How can a small protein grip a mostly helical surface where aromatic and other oily side chains lie among charged and polar ones? It must cover the oily parts without stranding polar groups away from water. Here that surface belongs to a DksA C4-type domain-containing protein from Rhizobiaceae.

Target sequence: MTPTIDHLPKGWQPLAQEFVEKTEREFRGIVITNLSAKSGWLSVDIDKNTVRMQDFWRATKLCEGLSSTSWNVCVECGSHHAEQRPGHIMPICDDCLN

Starting binder, 87 residues: QSDLYDFMWAFFSAMNGKNSEEAFDYFIEDYEDYIGPDSEIGKKMIKIAKKGSGKSKERRKFMKKLQEKAEDVNTPEEFIEVLEELL

Predicted complex (target, then binder):
Amino acid sequence: MTPTIDHLPKGWQPLAQEFVEKTEREFRGIVITNLSAKSGWLSVDIDKNTVRMQDFWRATKLCEGLSSTSWNVCVECGSHHAEQRPGHIMPICDDCLN
Amino acid sequence: QSDLYDFMWAFFSAMNGKNSEEAFDYFIEDYEDYIGPDSEIGKKMIKIAKKGSGKSKERRKFMKKLQEKAEDVNTPEEFIEVLEELL
Repeated sequence: MTPTIDHLPKGWQPLAQEFVEKTEREFRGIVITNLSAKSGWLSVDIDKNTVRMQDFWRATKLCEGLSSTSWNVCVECGSHHAEQRPGHIMPICDDCLN
Repeated sequence: QSDLYDFMWAFFSAMNGKNSEEAFDYFIEDYEDYIGPDSEIGKKMIKIAKKGSGKSKERRKFMKKLQEKAEDVNTPEEFIEVLEELL
């Protein structure tokens, strides 16, 4: 039921937690089956059968918004000023890089 | 999971994606049995994706109407018929 957050990069854990709470609050009965760190973004898997068809637009907007936001969120500290950098798979801000 | 839910989820994900034109290319490739790479509906969906950033009010109105009409849809073929009516 509750997806595993502890395996995600430390800086993304608050973002993931906020997403889970908002999603479960807004969509009664929704099941988030996985949250995973891709190369550069946070990806979410939903059990589509637990989402009413009339909610698909809003639910997909939240899922795509999470991934888009994570692209610039530092995996170490959660700063929203992180960048994709050569030699790094994940976004990292200047402060954490040094 | 029903084919309908997979189809509609993929469509809405493509419309909400950061790079919707590229997302629709993948959508068409995944669902070519329903749309086909040269289909008129696929071409129209690509046009909508290309207009999305400059036409956010129009895109939002279109998607709201589509979602309302889709409540009665039971198959991917019926969903495509709704798209053709609206486009």

All structures and binding effects here are inferred by computation, not observed. The starting binder lays helix 1 across the target's M53, F56, W57 and T60, with helix 4 alongside. Changes are always to the binder. Each mutant is made from and compared with the reference, the best design so far, and its changes are kept only if it becomes the new reference.

## Mutant 1

What do N74E, in a loop, and E78D, in helix 5, do?

Result: The mutant is predicted to bind better and becomes the reference. Neither position holds a steady target contact, before or after. Binder E71 newly meets target Q54, but any link to the changes is unclear.

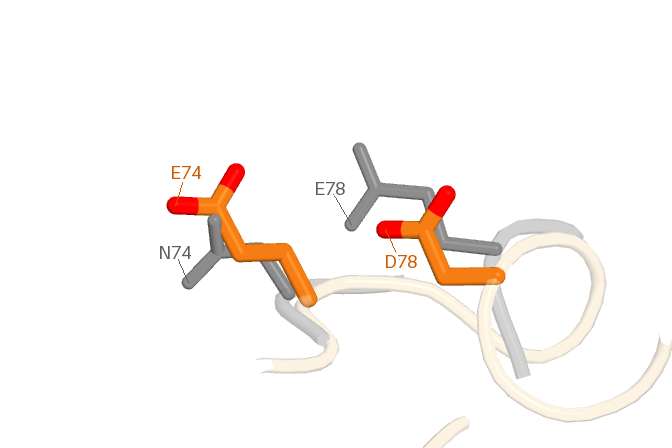
N74E and E78D, with no target residue near enough to draw; close-ups show old side chains gray, new ones orange and target residues blue. Throughout, dashed lines are the polar contacts of just the one model drawn; the text counts only contacts that most of the models share.

## Mutant 2

How does helix 4 take M63Q and Q67A?

Result: The pair is predicted to be harmful. Q63 still packs on target W57, though it is more polar than methionine. A67 loses glutamine's hydrogen bonds to the backbone of target Q54 and W57. Neither change can be blamed separately.

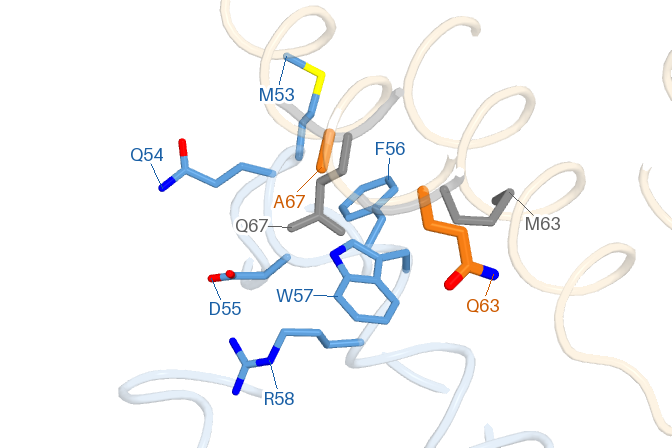
Q67A and M63Q beside target Q54 and W57.

## Mutant 3

What follows from N16A in helix 1 with G52V in a loop?

Result: This mutant is inferior by the score. A16 still touches target W57 and K61 but gives up the hydrogen bonds to W57 and T60. Position 52 has no steady target contact, yet valine could strain a loop built around glycine, so the cause stays open.

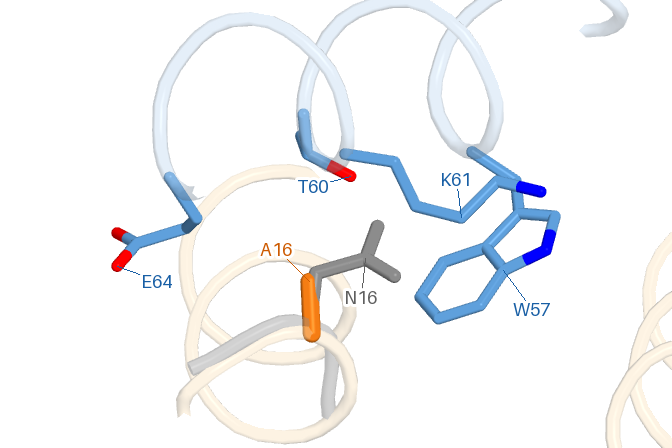
N16A with target W57, T60, K61 and E64.

## Mutant 4

What about Y5Q in helix 1 and K64D in helix 4?

Result: Together they are predicted to be helpful, giving a new reference. Tyrosine packed against target N49; glutamine hydrogen-bonds to it while still touching target M53 and F56. An amide plausibly suits this polar rim, though D64, now grazing target W57, may also contribute.

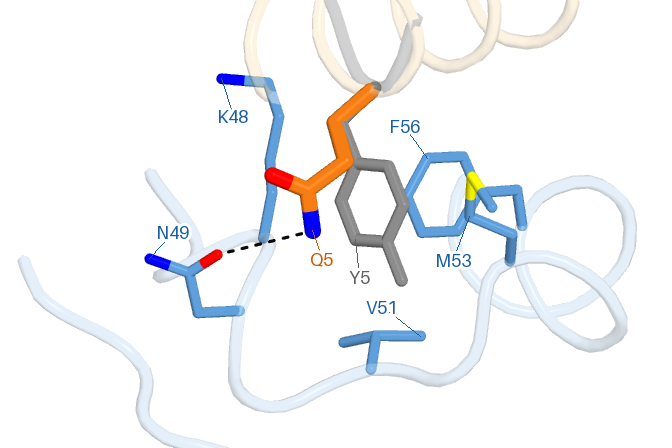
Y5Q near target N49, M53 and F56.

## Mutant 5

What happens with W9E and F12K in helix 1, plus loop changes K18E and V73I?

Result: Predicted binding is far worse, and the complex cannot be modelled reliably. W9 had spanned the target's I46, F56, A59 and neighbours, while F12 covered target F56, W57 and T60. Putting charges on this largely oily patch is the likeliest cause.

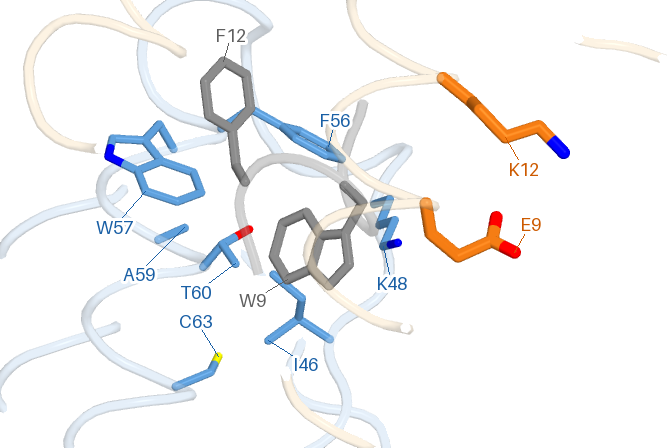
W9E and F12K with target I46, F56, W57 and T60.

## Mutant 6

Does M8V, in helix 1, make a difference?

Result: It is predicted to be harmless, without improving on the reference. Valine packs on target M53 and F56 as methionine did, suggesting that a shorter oily side chain suffices.

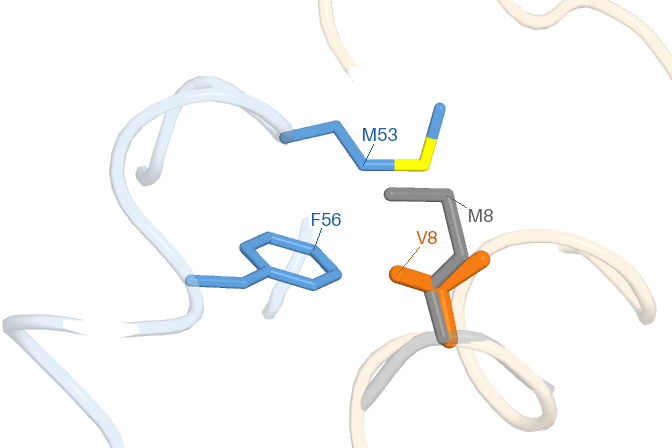
M8V against target M53 and F56.

## Mutant 7

How do F12Y and S13L in helix 1 fare with R59V in helix 4 and V73Y in a loop?

Result: The mutant is far inferior by the score, and its placement is uncertain. Tyrosine adds a hydroxyl to the ring that lay on target F56 and W57, and leucine adds bulk where serine met target T60 and E64. Crowding is possible but unproven.

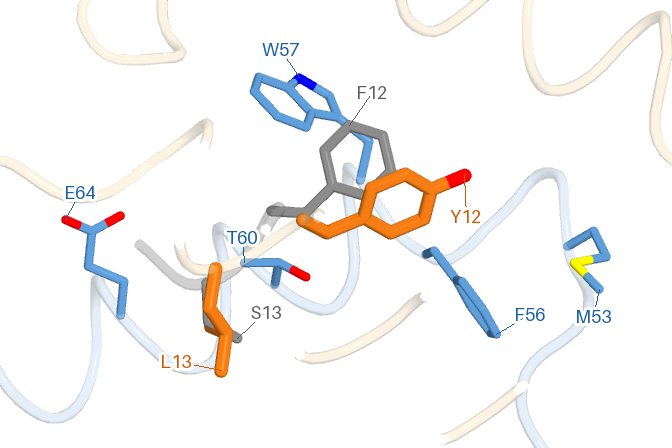
F12Y and S13L near target F56, W57, T60 and E64.

## Mutant 8

What if M8V and S13T in helix 1 join K18G in a loop and Y26R in helix 2?

Result: The set is predicted to be very harmful. T13 keeps target E64 but loses T60, and G18 loses target S68. Position 26 has no steady target contact, so it might act through the fold. M8V was neutral alone, which points to the other changes or their combination.

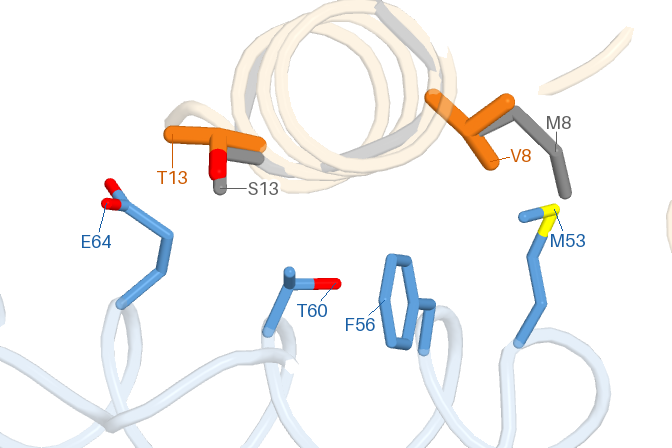
M8V and S13T with target M53, F56, T60 and E64.

## Mutant 9

What does A70M do in helix 4?

Result: The mutant is predicted to bind worse. Methionine reaches target Q54, which alanine did not, but binder Q67 loses its hydrogen bond and packing there, and binder L4 leaves target M53. The added bulk seems to displace existing contacts.

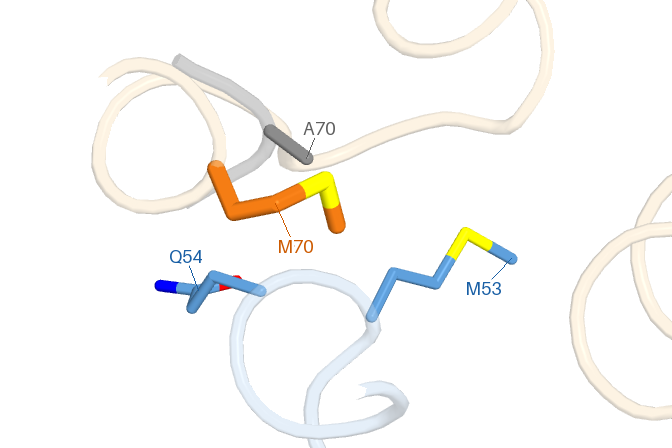
A70M near target M53 and Q54, with the old binder laid onto the new pose.

## Mutant 10

What comes of N16A in helix 1, E40K in helix 3, and R60E and Q67A in helix 4?

Result: This combination is superior by the score and becomes the reference. A16 packs on target W57, T60, K61 and E64, and A67 on W57. Both lose their hydrogen bonds, which therefore appear dispensable here. Positions 40 and 60 lack steady target contacts, and no single change can take the credit.

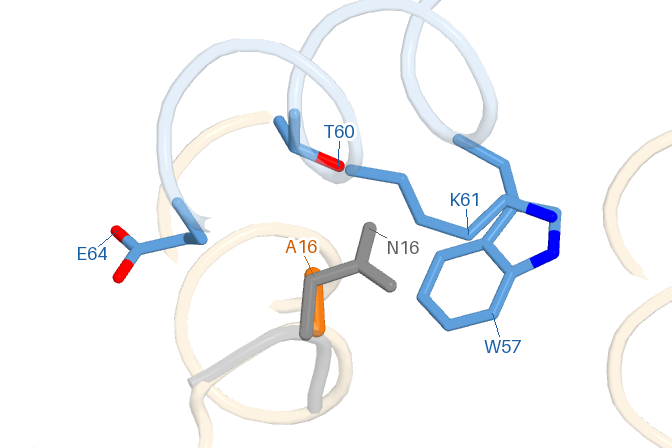
N16A among target W57, T60, K61 and E64.

## Mutant 11

How do D6Y in helix 1 and G17N in the following loop compare?

Result: The pair is predicted to be harmless, so the reference stays. Y6 trades a salt bridge with target K48 for packing. N17 gains a hydrogen bond to target E64, while binder Q5 loses one to target N49. These effects may cancel.

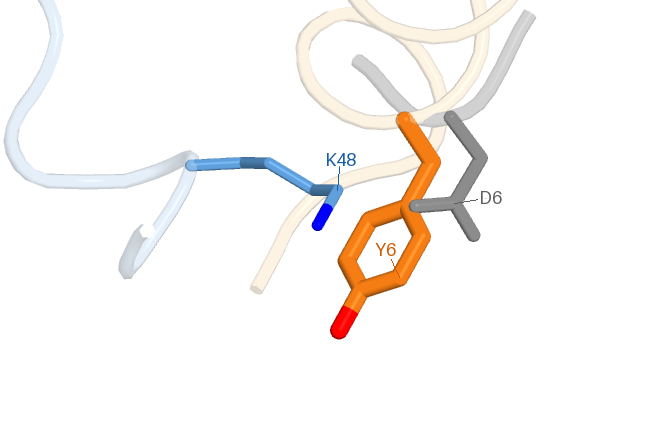
D6Y beside target K48.

## Mutant 12

Does Q1A, at the binder's tip, matter?

Result: It is predicted to be helpful and enters the reference. Both glutamine and alanine pack on target K48, so the contacts leave the gain unexplained.

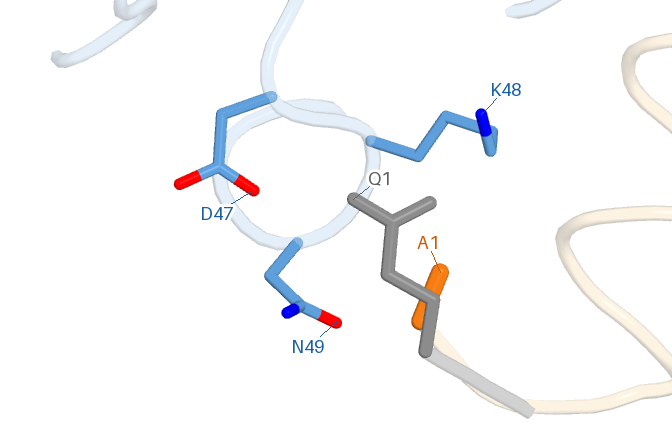
Q1A near target D47, K48 and N49.

## Mutant 13

What is the effect of W9Y in helix 1?

Result: Predicted binding is worse. Tyrosine keeps target I46, K48, F56 and T60 but no longer reaches A59, and binder Q5 loses its hydrogen bond to target N49. Tryptophan's larger double ring probably fills this patch better.

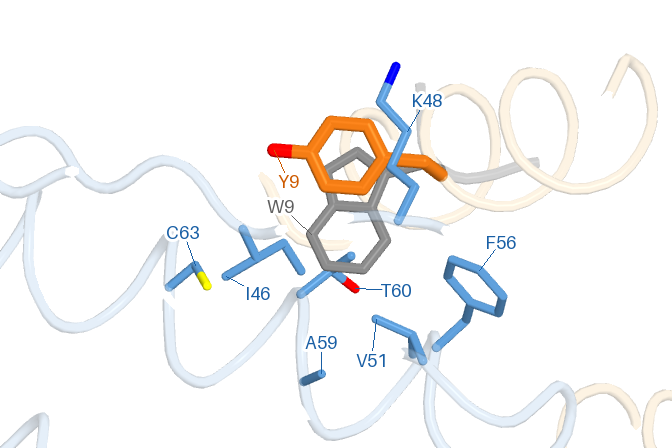
W9Y with target I46, F56, A59 and T60.

## Mutant 14

What about A1I at the tip, Q5F and M8Q in helix 1, and E60D in helix 4?

Result: The mutant is predicted to bind far worse. I1 loses target K48, F5 cannot hydrogen-bond to target N49, and Q8 sets a polar amide against oily target M53 and F56. D60 gains a hydrogen bond to target W57 and a salt bridge with K61, apparently without making up the loss.

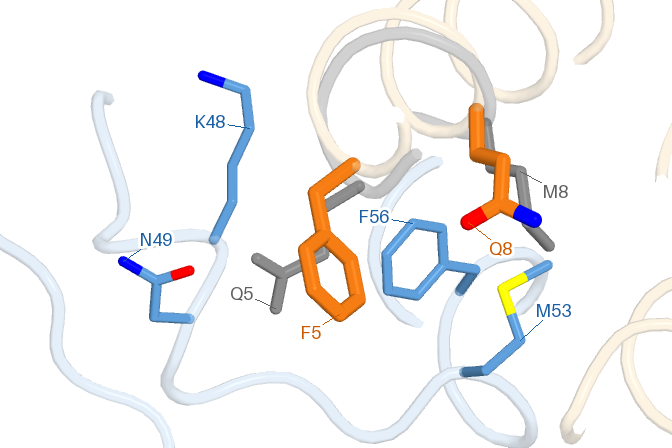
Q5F and M8Q near target N49, M53 and F56.

## Mutant 15

What do F12Y and A16I in helix 1 do alongside E60V and D64E in helix 4?

Result: They are predicted to be very harmful. Y12 keeps phenylalanine's partners, but I16 loses target T60, and binder M15 comes off target W57. Branched isoleucine may fit poorly, though F12Y, also in mutant 7, remains a suspect. Positions 60 and 64 had only grazed the target.

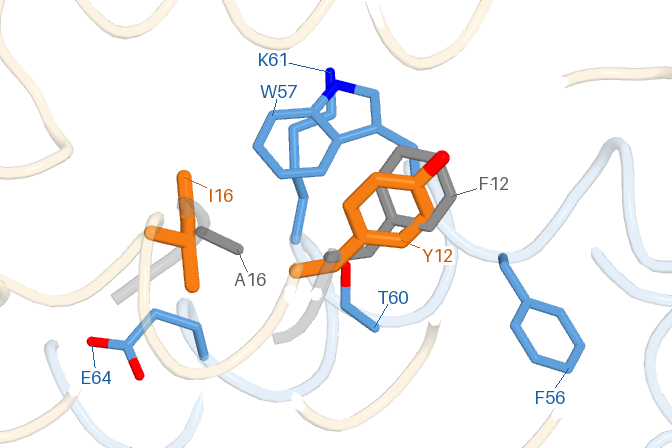
A16I and F12Y with target F56, W57, T60 and K61.

## Mutant 16

How does the binder respond to A1G at the tip with Q5E, W9A and M15Q in helix 1?

Result: It is far inferior by the score, with no dependable binding arrangement. Alanine removes the ring that covered target I46, F56 and A59, probably the main loss. Q5's bond to target N49 and M15's packing on target W57 are also at stake.

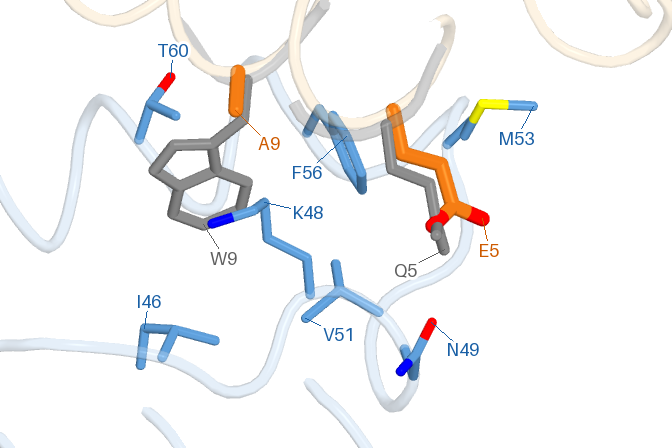
W9A and Q5E near target I46, N49 and F56, with the mutant laid onto the earlier design's pose.

## Mutant 17

What follows from A16M in helix 1, G17E and K18R in the next loop, and A67L in helix 4?

Result: This mutant is predicted to bind far worse. M16 loses target T60, as isoleucine did, and L67 shifts from target W57 to M53. The loop loses its faint contacts with target E64, S68 and W71. Larger side chains may be pushing the helices out of place.

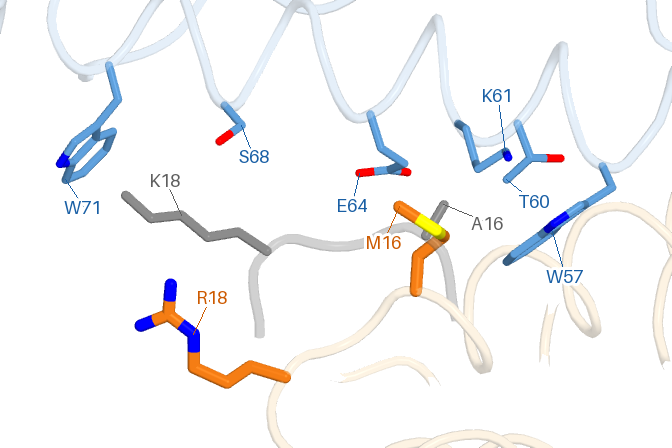
A16M and K18R near target T60, E64, S68 and W71.

## Mutant 18

What happens with F12V in helix 1 and G17K in the following loop?

Result: The pair is predicted to be very harmful, and no trustworthy complex emerges. Valine is oily but probably too short to replace the ring on target F56, W57 and T60. Losing the flexible glycine near target E64 could also matter.

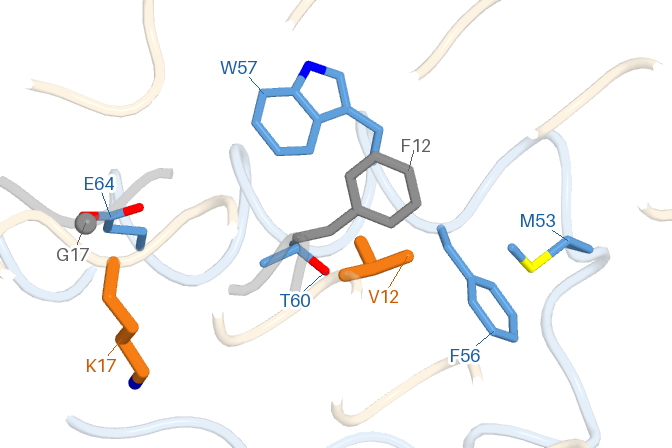
F12V and G17K with target F56, W57, T60 and E64.

## Mutant 19

What does D6E do in helix 1?

Result: It is predicted to be harmless, and the reference stays. The longer glutamate keeps the salt bridge with target K48 and adds packing, so either acid seems to serve.

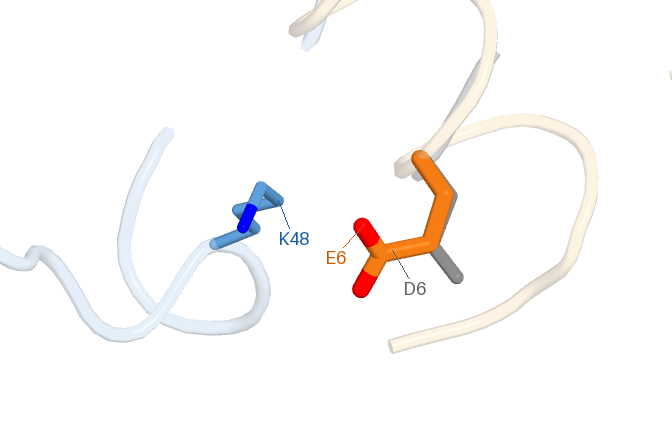
D6E beside target K48.

## What this target wants

The best design is mutant 12, which carries Q1A, Y5Q, N16A, E40K, R60E, K64D, Q67A, N74E and E78D. It is predicted to bind far better than the start, with a confidently modelled interface.

Final binder: ASDLQDFMWAFFSAMAGKNSEEAFDYFIEDYEDYIGPDSKIGKKMIKIAKKGSGKSKEREKFMDKLAEKAEDVETPEDFIEVLEELL

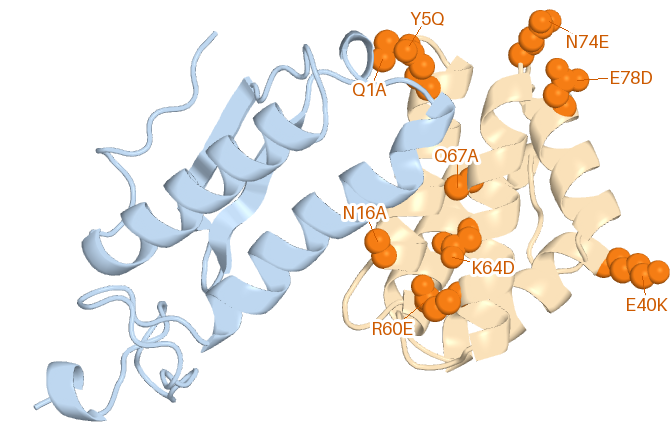
The final complex, target pale blue and binder pale orange, with side chains that differ from the start as orange spheres.

The predictions favor an aromatic core on binder helix 1: W9 over target I46, F56 and A59, and F12 over target F56, W57 and T60. Tyrosine is inferior at position 9, and every mutant that alters F12 fares far worse, though always with other changes present.

Around that core, they favor oily side chains: binder L4 on target M53, methionine or valine at 8 on target M53 and F56, and binder M15 and M63 on target W57. Alanine serves at 16 and 67. At the polar rim, the favored design has alanine at 1, glutamine at 5 facing target N49, and an acid at 6 facing target K48, although tyrosine at 6 is tolerated alongside G17N.

The predictions argue against charged or small residues at 9 and 12, against methionine at 70 and, less certainly, against bulk at 16 and 67 or a polar residue at 8. An added contact is no sure gain if it disturbs the packing already there.